Scientist: The target is an anti-sigma factor antagonist from a Nitrospinota bacterium: MKCETRKVGNVTIFGIVGDVVFSHLNEIRETIKKEMAEATTNKFLLDLTKVGMIDSAGVGFIVSVYKTVLSNKGSFALINPNEAVESVLQTVGLTRLFKVFESEDEAIKAI

The starting binder is an antibody Fv: VH: QVQLQQSGTELVMPGASVKMSCKASGYNFDVDATHWVKQRPGQGLEWIGSILEPHPMRSHNEKFKGKATLTVDESSSTAYMQLSSLTSEDSAVYFCSRTSHEDPDITYWGQGTSVTVSS VL: DIVLTQSPAILSVSPGERVSFSCRASQNGRSNSHWYQQRTNESPRLIIKYMTASESGIPSRFSGSGSGTDFTLSINSVESEDIADYYCQQEPGSWQTFGGGTKLELK

Backbone model:
Amino acid sequence: MKCETRKVGNVTIFGIVGDVVFSHLNEIRETIKKEMAEATTNKFLLDLTKVGMIDSAGVGFIVSVYKTVLSNKGSFALINPNEAVESVLQTVGLTRLFKVFESEDEAIKAI
Amino acid sequence: QVQLQQSGTELVMPGASVKMSCKASGYNFDVDATHWVKQRPGQGLEWIGSILEPHPMRSHNEKFKGKATLTVDESSSTAYMQLSSLTSEDSAVYFCSRTSHEDPDITYWGQGTSVTVSS
Amino acid sequence: DIVLTQSPAILSVSPGERVSFSCRASQNGRSNSHWYQQRTNESPRLIIKYMTASESGIPSRFSGSGSGTDFTLSINSVESEDIADYYCQQEPGSWQTFGGGTKLELK
Repeated sequence: MKCETRKVGNVTIFGIVGDVVFSHLNEIRETIKKEMAEATTNKFLLDLTKVGMIDSAGVGFIVSVYKTVLSNKGSFALINPNEAVESVLQTVGLTRLFKVFESEDEAIKAI
Repeated sequence: QVQLQQSGTELVMPGASVKMSCKASGYNFDVDATHWVKQRPGQGLEWIGSILEPHPMRSHNEKFKGKATLTVDESSSTAYMQLSSLTSEDSAVYFCSRTSHEDPDITYWGQGTSVTVSS
Repeated sequence: DIVLTQSPAILSVSPGERVSFSCRASQNGRSNSHWYQQRTNESPRLIIKYMTASESGIPSRFSGSGSGTDFTLSINSVESEDIADYYCQQEPGSWQTFGGGTKLELK
């Protein structure tokens, strides 16, 4: 699993490649924590375009990122989860906490 | 040290309600999902439902919809479960468990609350 | 609904024997299994999570494996302190569905 960080204006985007599951989280967690700690802005997007599936550890990870962004009075949203991932997010109620966009352009304009 | 402390034994009448608690102490959790589990004497574990913080979202085993109500008080790190319209089938030990999704992931269990519904 | 079937209901063993616990899910779906130990009059304890990972403080004699709908907990040399009931649990189906349990007892 990989996490690719990019910036567009004042928005930081984390592009995840691979499954967001227990066995894959250590590498990505460290990358995102470091990038958020060093960020000069407080707008973050998690790009799920290349994510295949998510388990309960992955859900907890997304919630922990959201809580960190919220504690710094920032903005957080998700981009383009597939049907399986979105179904999990809907079932646990996370789509009520933060917005999910189909494209990066829409997400950047909204946050 | 992290601990989940559950409220004490309940002896109640049929038709009554009972509200039990599950208090977390020891350190701050990043993610607080509280799970509630029923175990009747000599029987296995049965999931009742779960509640996820920070904006409480609930899921229930269909069997317990209308029977169990889950709430949370974030300021005291305490989760609650209320059981209504009690019958002898509700006599059981009720456990809470919480999973930290920090690294490492760790799951904690309370000591259980015994409920006896007198006939 | 996903149904978890554990077999056998009772395992009778002598200390030092290798034992395996079986759990089968009614549906195939990239499930992770979790395994719990419950000694008499105690709370359940998570021992194996996400199919193969040990919880903190769990002896190395415990291991987990599986694929598809079939999941296994193994103890490679049973000790008397391992006498307990063992439950499997699965996701992502129903988040907290438990199997019926397998009792491990001494011969």

Where do they meet?

Colleague: On a mostly helical surface. H: and L: mark the antibody's heavy and light chains, each numbered sequentially, and target residues have no prefix. The heavy loops touch F22, G60, V63, G93, R96 and L97. The light chain also covers F22, along with M53, A57 and V92, and hydrogen-bonds to D55 and S56. All structures and outcomes here come from computation rather than measurement.

Scientist: I'm thinking about H:A33F. Is it worth it?

Colleague: Probably, yes. A gain in binding is predicted. The CDR-H1 alanine makes no lasting contact, whereas phenylalanine reaches V92, plausibly burying more hydrophobic surface. H:D105 also gains a salt bridge to R29. This candidate becomes the incumbent, the design that further edits build on.

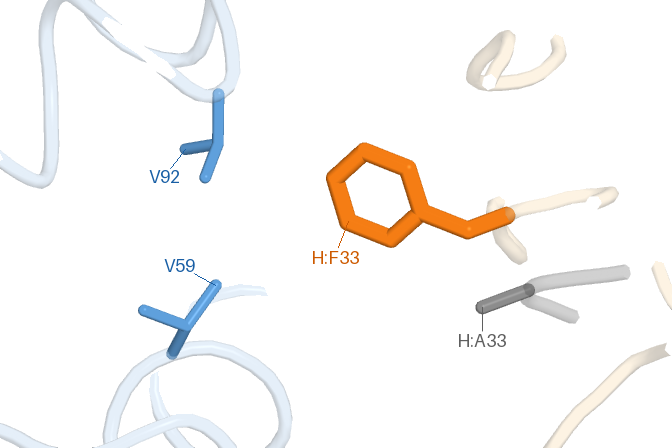
H:A33F near V59 and V92, with the old side chain gray, the new one orange and target residues blue. Dashes in these pictures mark polar contacts in a single prediction; only those that persist from model to model count as bonds in the text.

Scientist: Is binding lost with L:S94F?

Colleague: Yes, predicted binding declines. The CDR-L3 serine touches V92, and phenylalanine adds S56 and V59. But the pose shifts, separating H:F33 from V92 and H:M57 from R96. The ring may disturb more useful packing than it adds.

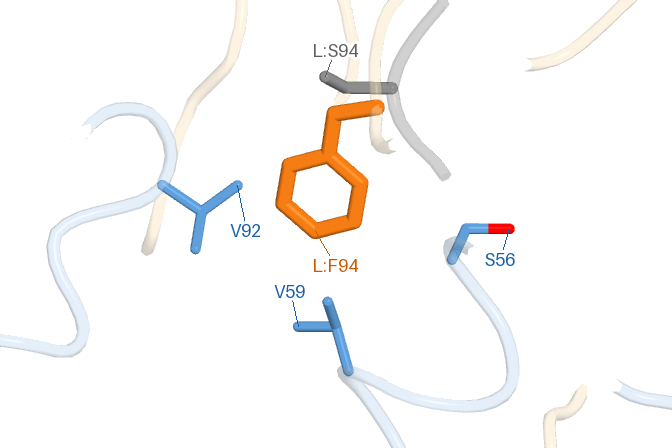
L:S94F near S56, V59 and V92, with the old binder laid onto the new pose.

Scientist: Would swapping the incumbent for L:R30H improve our hit?

Colleague: No, a large setback is predicted. The CDR-L1 arginine lies against M53, while the histidine candidate cannot be placed reliably. Arginine's reach or charge may matter, but there are no trustworthy new contacts to compare.

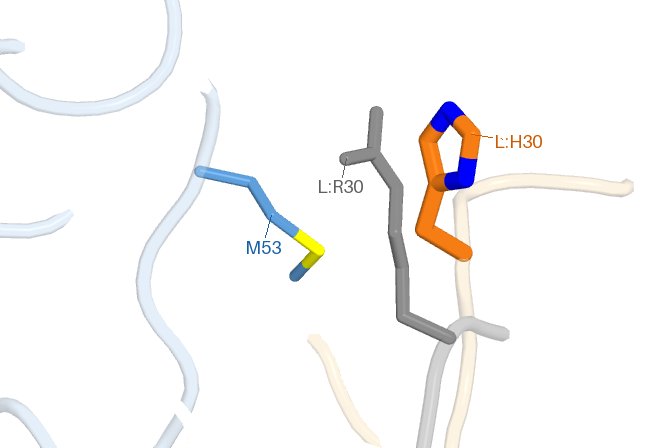
L:R30H near M53, laid onto the earlier design's pose.

Scientist: What does L:P92D do to binding?

Colleague: It weakens modelled binding. Proline only grazes V88. Aspartate forms a salt bridge with R29, but in a different pose. Proline's rigidity may help shape CDR-L3, or the new charge may favor a poorer arrangement.

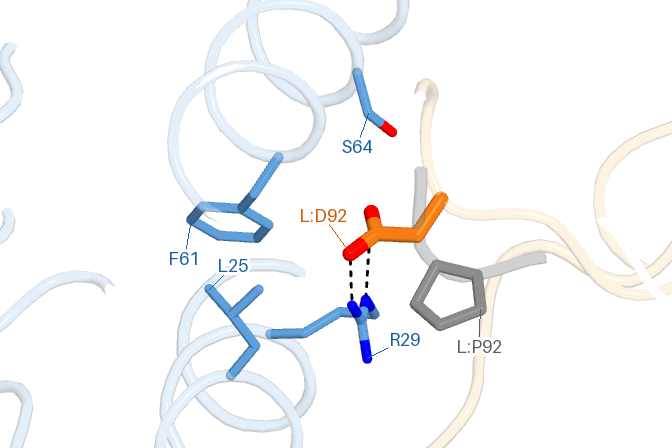
L:P92D with L25, R29, F61 and S64, the old binder laid onto the new pose.

Scientist: What's the verdict on H:D105G?

Colleague: Neutral. Predicted binding is about the same, so the incumbent stays. Glycine gives up this CDR-H3 residue's salt bridge to R29, while H:H101 gains S64 and H:P104 gains A57. Either the bridge contributes little or the new packing compensates.

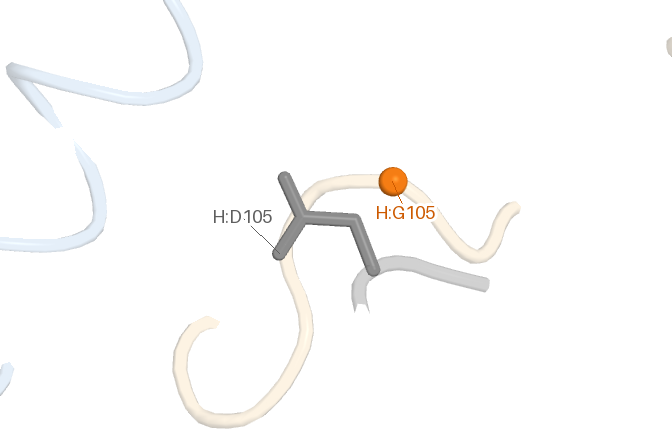
H:D105G, with the old binder laid onto the new pose and no target residue close enough to draw.

Scientist: Is L:P92A+L:G93S worth making?

Colleague: Not for binding; no real change is expected. Faint contacts from L:P92 to V88 and L:G93 to S56 disappear. The pose shifts, bringing H:V31 onto G60 and S64 but taking H:M57 off R96. Since proline can go here, aspartate itself looks the likelier cause of the earlier setback.

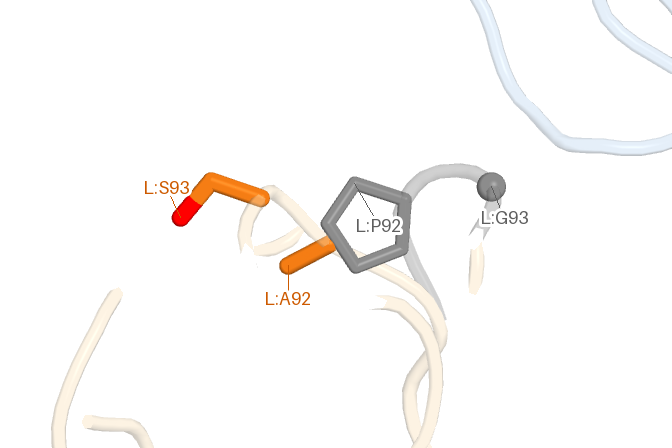
L:P92A+L:G93S, with the old binder laid onto the new pose and no target residue within drawing range.

Scientist: Do we lose binding with L:G93L?

Colleague: No, it's predicted to be preserved. Glycine brushes S56, and leucine only brushes V88, so its hydrophobic bulk probably finds little to bury. New packing of H:D30 on K67 and H:F33 on V59 brings no clear benefit.

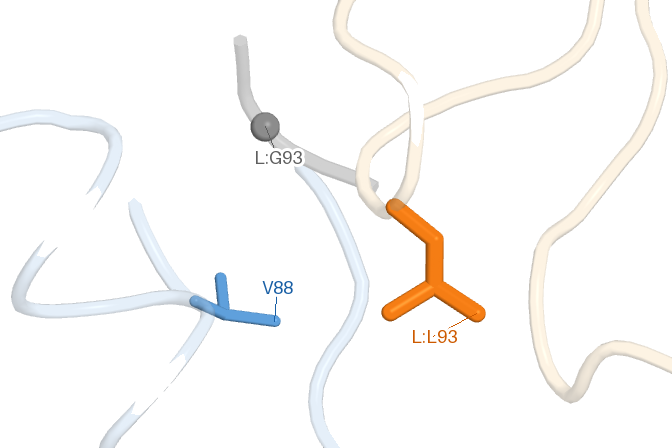
L:G93L near V88, with the old binder laid onto the new pose.

Scientist: Would L:N32G improve on the incumbent?

Colleague: No, it's a lateral change in the predictions. In the incumbent, this CDR-L1 asparagine only skims D55, and glycine makes no stable contact. Such a marginal polar interaction seems cheap to give up.

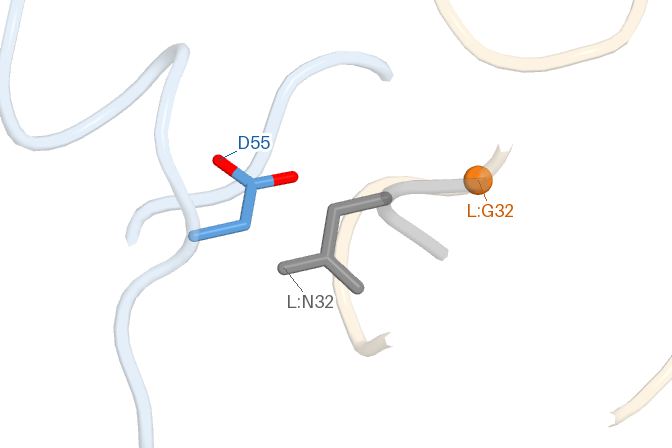
L:N32G beside D55.

Scientist: How does L:Y50M affect binding?

Colleague: Modelled binding holds steady. The CDR-L2 tyrosine rests against F22 and A57, while methionine meets F22 and S23 in a shifted pose. A flexible hydrophobic side chain can apparently stand in for the ring beside F22.

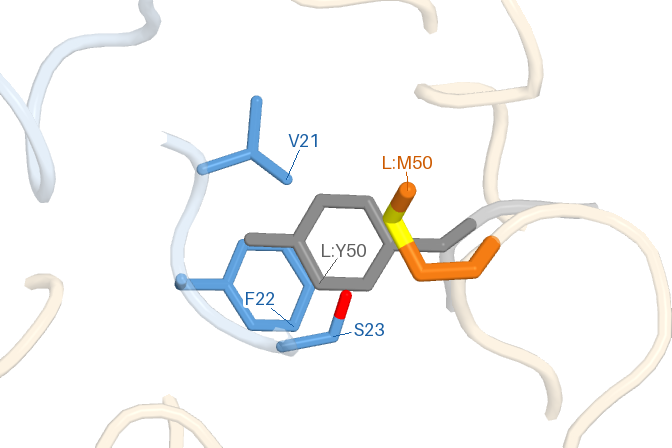
L:Y50M near V21, F22 and S23, with the old binder laid onto the new pose.

Scientist: And the verdict on L:Y50F?

Colleague: Neutral, with predicted binding essentially unchanged. Phenylalanine keeps F22 and trades A57 for V21 and S23 as the pose shifts. Tyrosine's hydroxyl looks dispensable, but removing it offers no advantage.

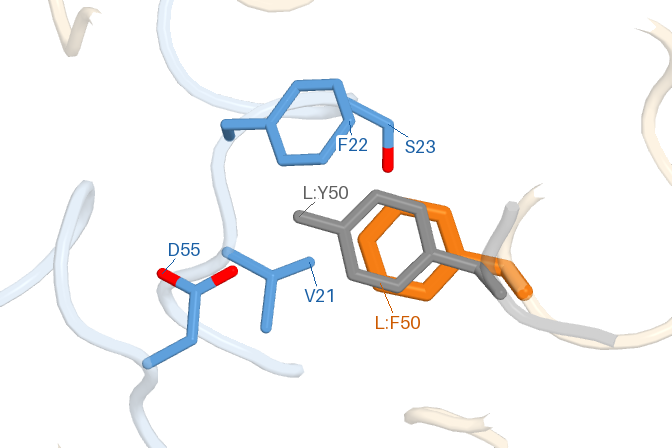
L:Y50F near V21, F22, S23 and D55, with the old binder laid onto the new pose.

Scientist: What about L:R30K+L:Y50N? Worth it?

Colleague: Probably not; binding is predicted to fall. The original residues cover M53, F22 and A57, and this candidate has no dependable pose. Lysine keeps the charge but lacks arginine's flat guanidinium group, and small, polar asparagine may suit F22 poorly. Either edit could be responsible. The incumbent still carries only H:A33F.

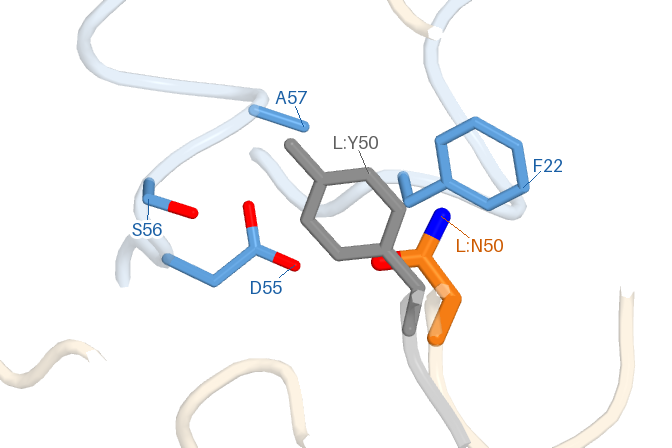
L:Y50N near F22, D55, S56 and A57, laid onto the earlier design's pose.

Scientist: Is binding lost with H:M57H+L:G93S?

Colleague: No, a large gain is predicted, and both edits enter the incumbent. In CDR-H2, methionine touches the target's G93 and R96. Histidine sits against T91, V92 and G93 and hydrogen-bonds to the T91 backbone, combining ring packing with a polar anchor. The light-chain serine trades glycine's faint S56 contact for faint ones with V88 and V92. H:L52 also gains the target's G93 and L94, while the R29 salt bridge goes. The contacts point toward histidine, but neither edit appears alone, so the credit stays with the pair.

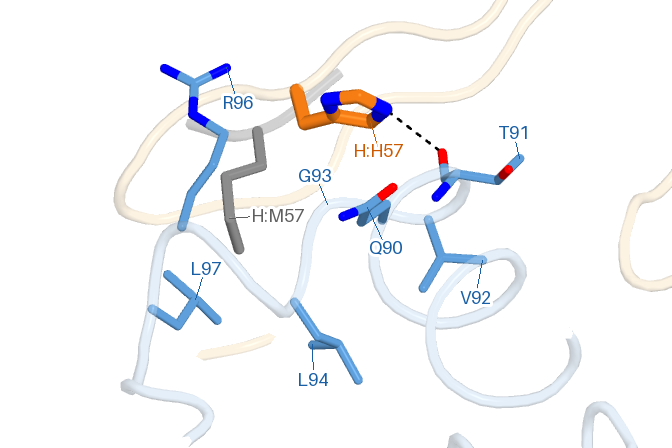
H:M57H among Q90, T91, V92, G93, L94, R96 and L97.

Scientist: Would trading the incumbent for H:V31W+H:P56D help?

Colleague: No, it's a predicted setback. Tryptophan keeps valine's contacts with V63, Y66 and K67 and adds L70 and L97. Aspartate loses the backbone hydrogen bond that proline makes to R96. The pose shifts, and H:L52 leaves the target's G93, L94 and L97. Those losses may outweigh the larger ring's reach, though the two edits' effects cannot be separated.

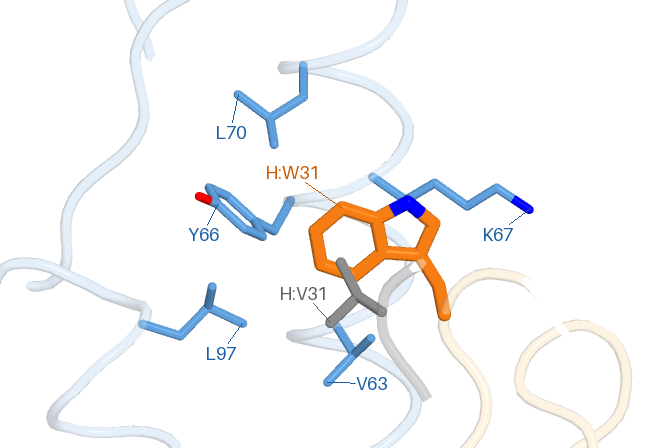
H:V31W among V63, Y66, K67, L70 and L97.

Scientist: What does H:H55V do?

Colleague: It strengthens predicted binding and joins the incumbent. The CDR-H2 histidine touches L97, and valine keeps that contact while adding the target's G93. A compact, nonpolar side chain plausibly fits better beside leucine. The accompanying shift may also contribute: H:F33 and H:H101 gain S56, and H:P54 takes over K67 from H:V31.

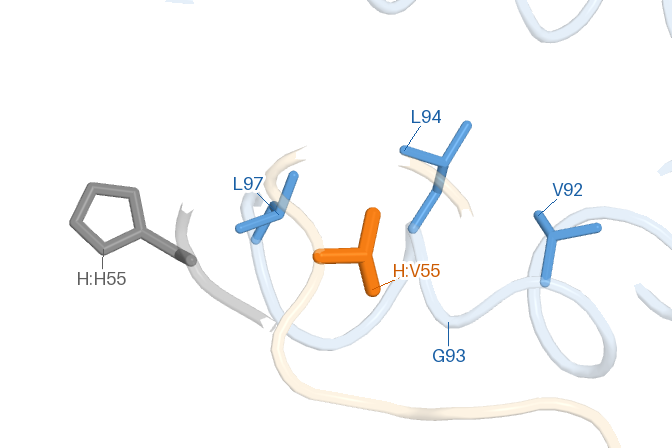
H:H55V near V92, G93, L94 and L97, with the old binder laid onto the new pose.

Scientist: What's the verdict on H:H101L+L:E91F?

Colleague: Unfavorable, with much weaker binding expected. In CDR-H3, histidine covers S56, A57 and G60, whereas leucine meets V59, V63 and L94. In CDR-L3, glutamate hydrogen-bonds to both the backbone and side chain of S56. Phenylalanine still touches D55 and S56 and adds V59 and V88, but cannot make those bonds. Covering polar groups without partners is a plausible cost, although either edit could be at fault.

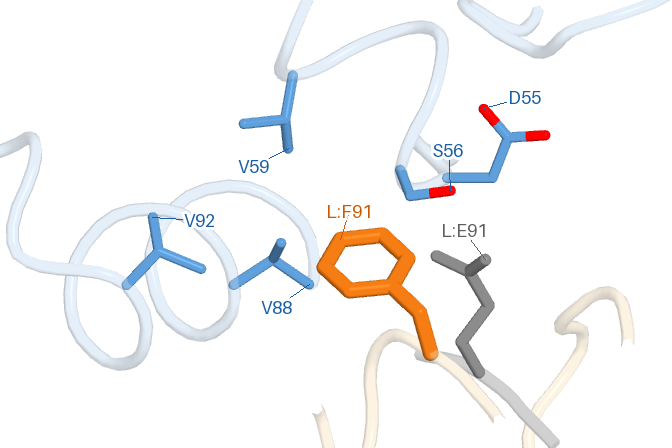
L:E91F among D55, S56, V59, V88 and V92.

Scientist: Which design comes out best?

Colleague: The one carrying H:A33F+H:H55V+H:M57H+L:G93S. It has a confidently modelled interface and is predicted to bind far better than the start: VH: QVQLQQSGTELVMPGASVKMSCKASGYNFDVDFTHWVKQRPGQGLEWIGSILEPVPHRSHNEKFKGKATLTVDESSSTAYMQLSSLTSEDSAVYFCSRTSHEDPDITYWGQGTSVTVSS VL: DIVLTQSPAILSVSPGERVSFSCRASQNGRSNSHWYQQRTNESPRLIIKYMTASESGIPSRFSGSGSGTDFTLSINSVESEDIADYYCQQEPSSWQTFGGGTKLELK

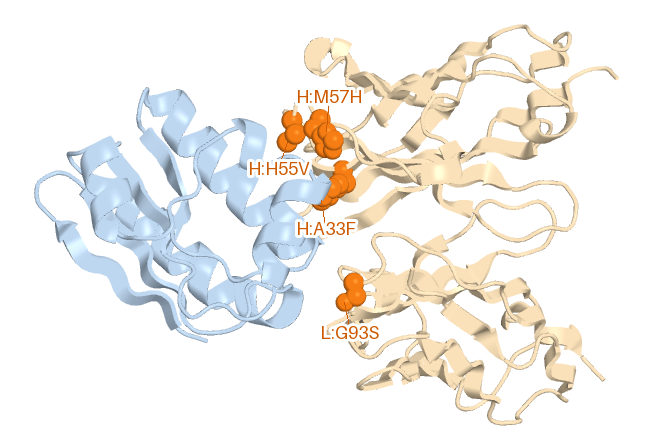
The final complex, with the target pale blue, the binder pale orange and side chains that differ from the start as orange spheres.

Scientist: So what does this target want from a binder?

Colleague: The predictions favor close hydrophobic packing across V59, V63, V92, L94 and L97, supplied by aromatic H:F33, aliphatic H:L52 and compact H:V55. They also favor H:H57, which ends up against G93 and R96, in combination with L:S93.

Around the polar residues, they favor keeping L:E91 as a hydrogen-bond acceptor for S56, with H:H101 alongside, and L:R30, which lies on M53 and forms a salt bridge with D19 in the final design. Beside F22, tyrosine, phenylalanine and methionine serve about equally at L:50.

They disfavor histidine at L:30, aspartate at L:92, phenylalanine at L:94, the H:V31W+H:P56D and L:R30K+L:Y50N pairs, and making both H:101 and L:91 hydrophobic. Extra contacts from a bigger side chain seem a poor bargain when they cost established packing or hydrogen bonds.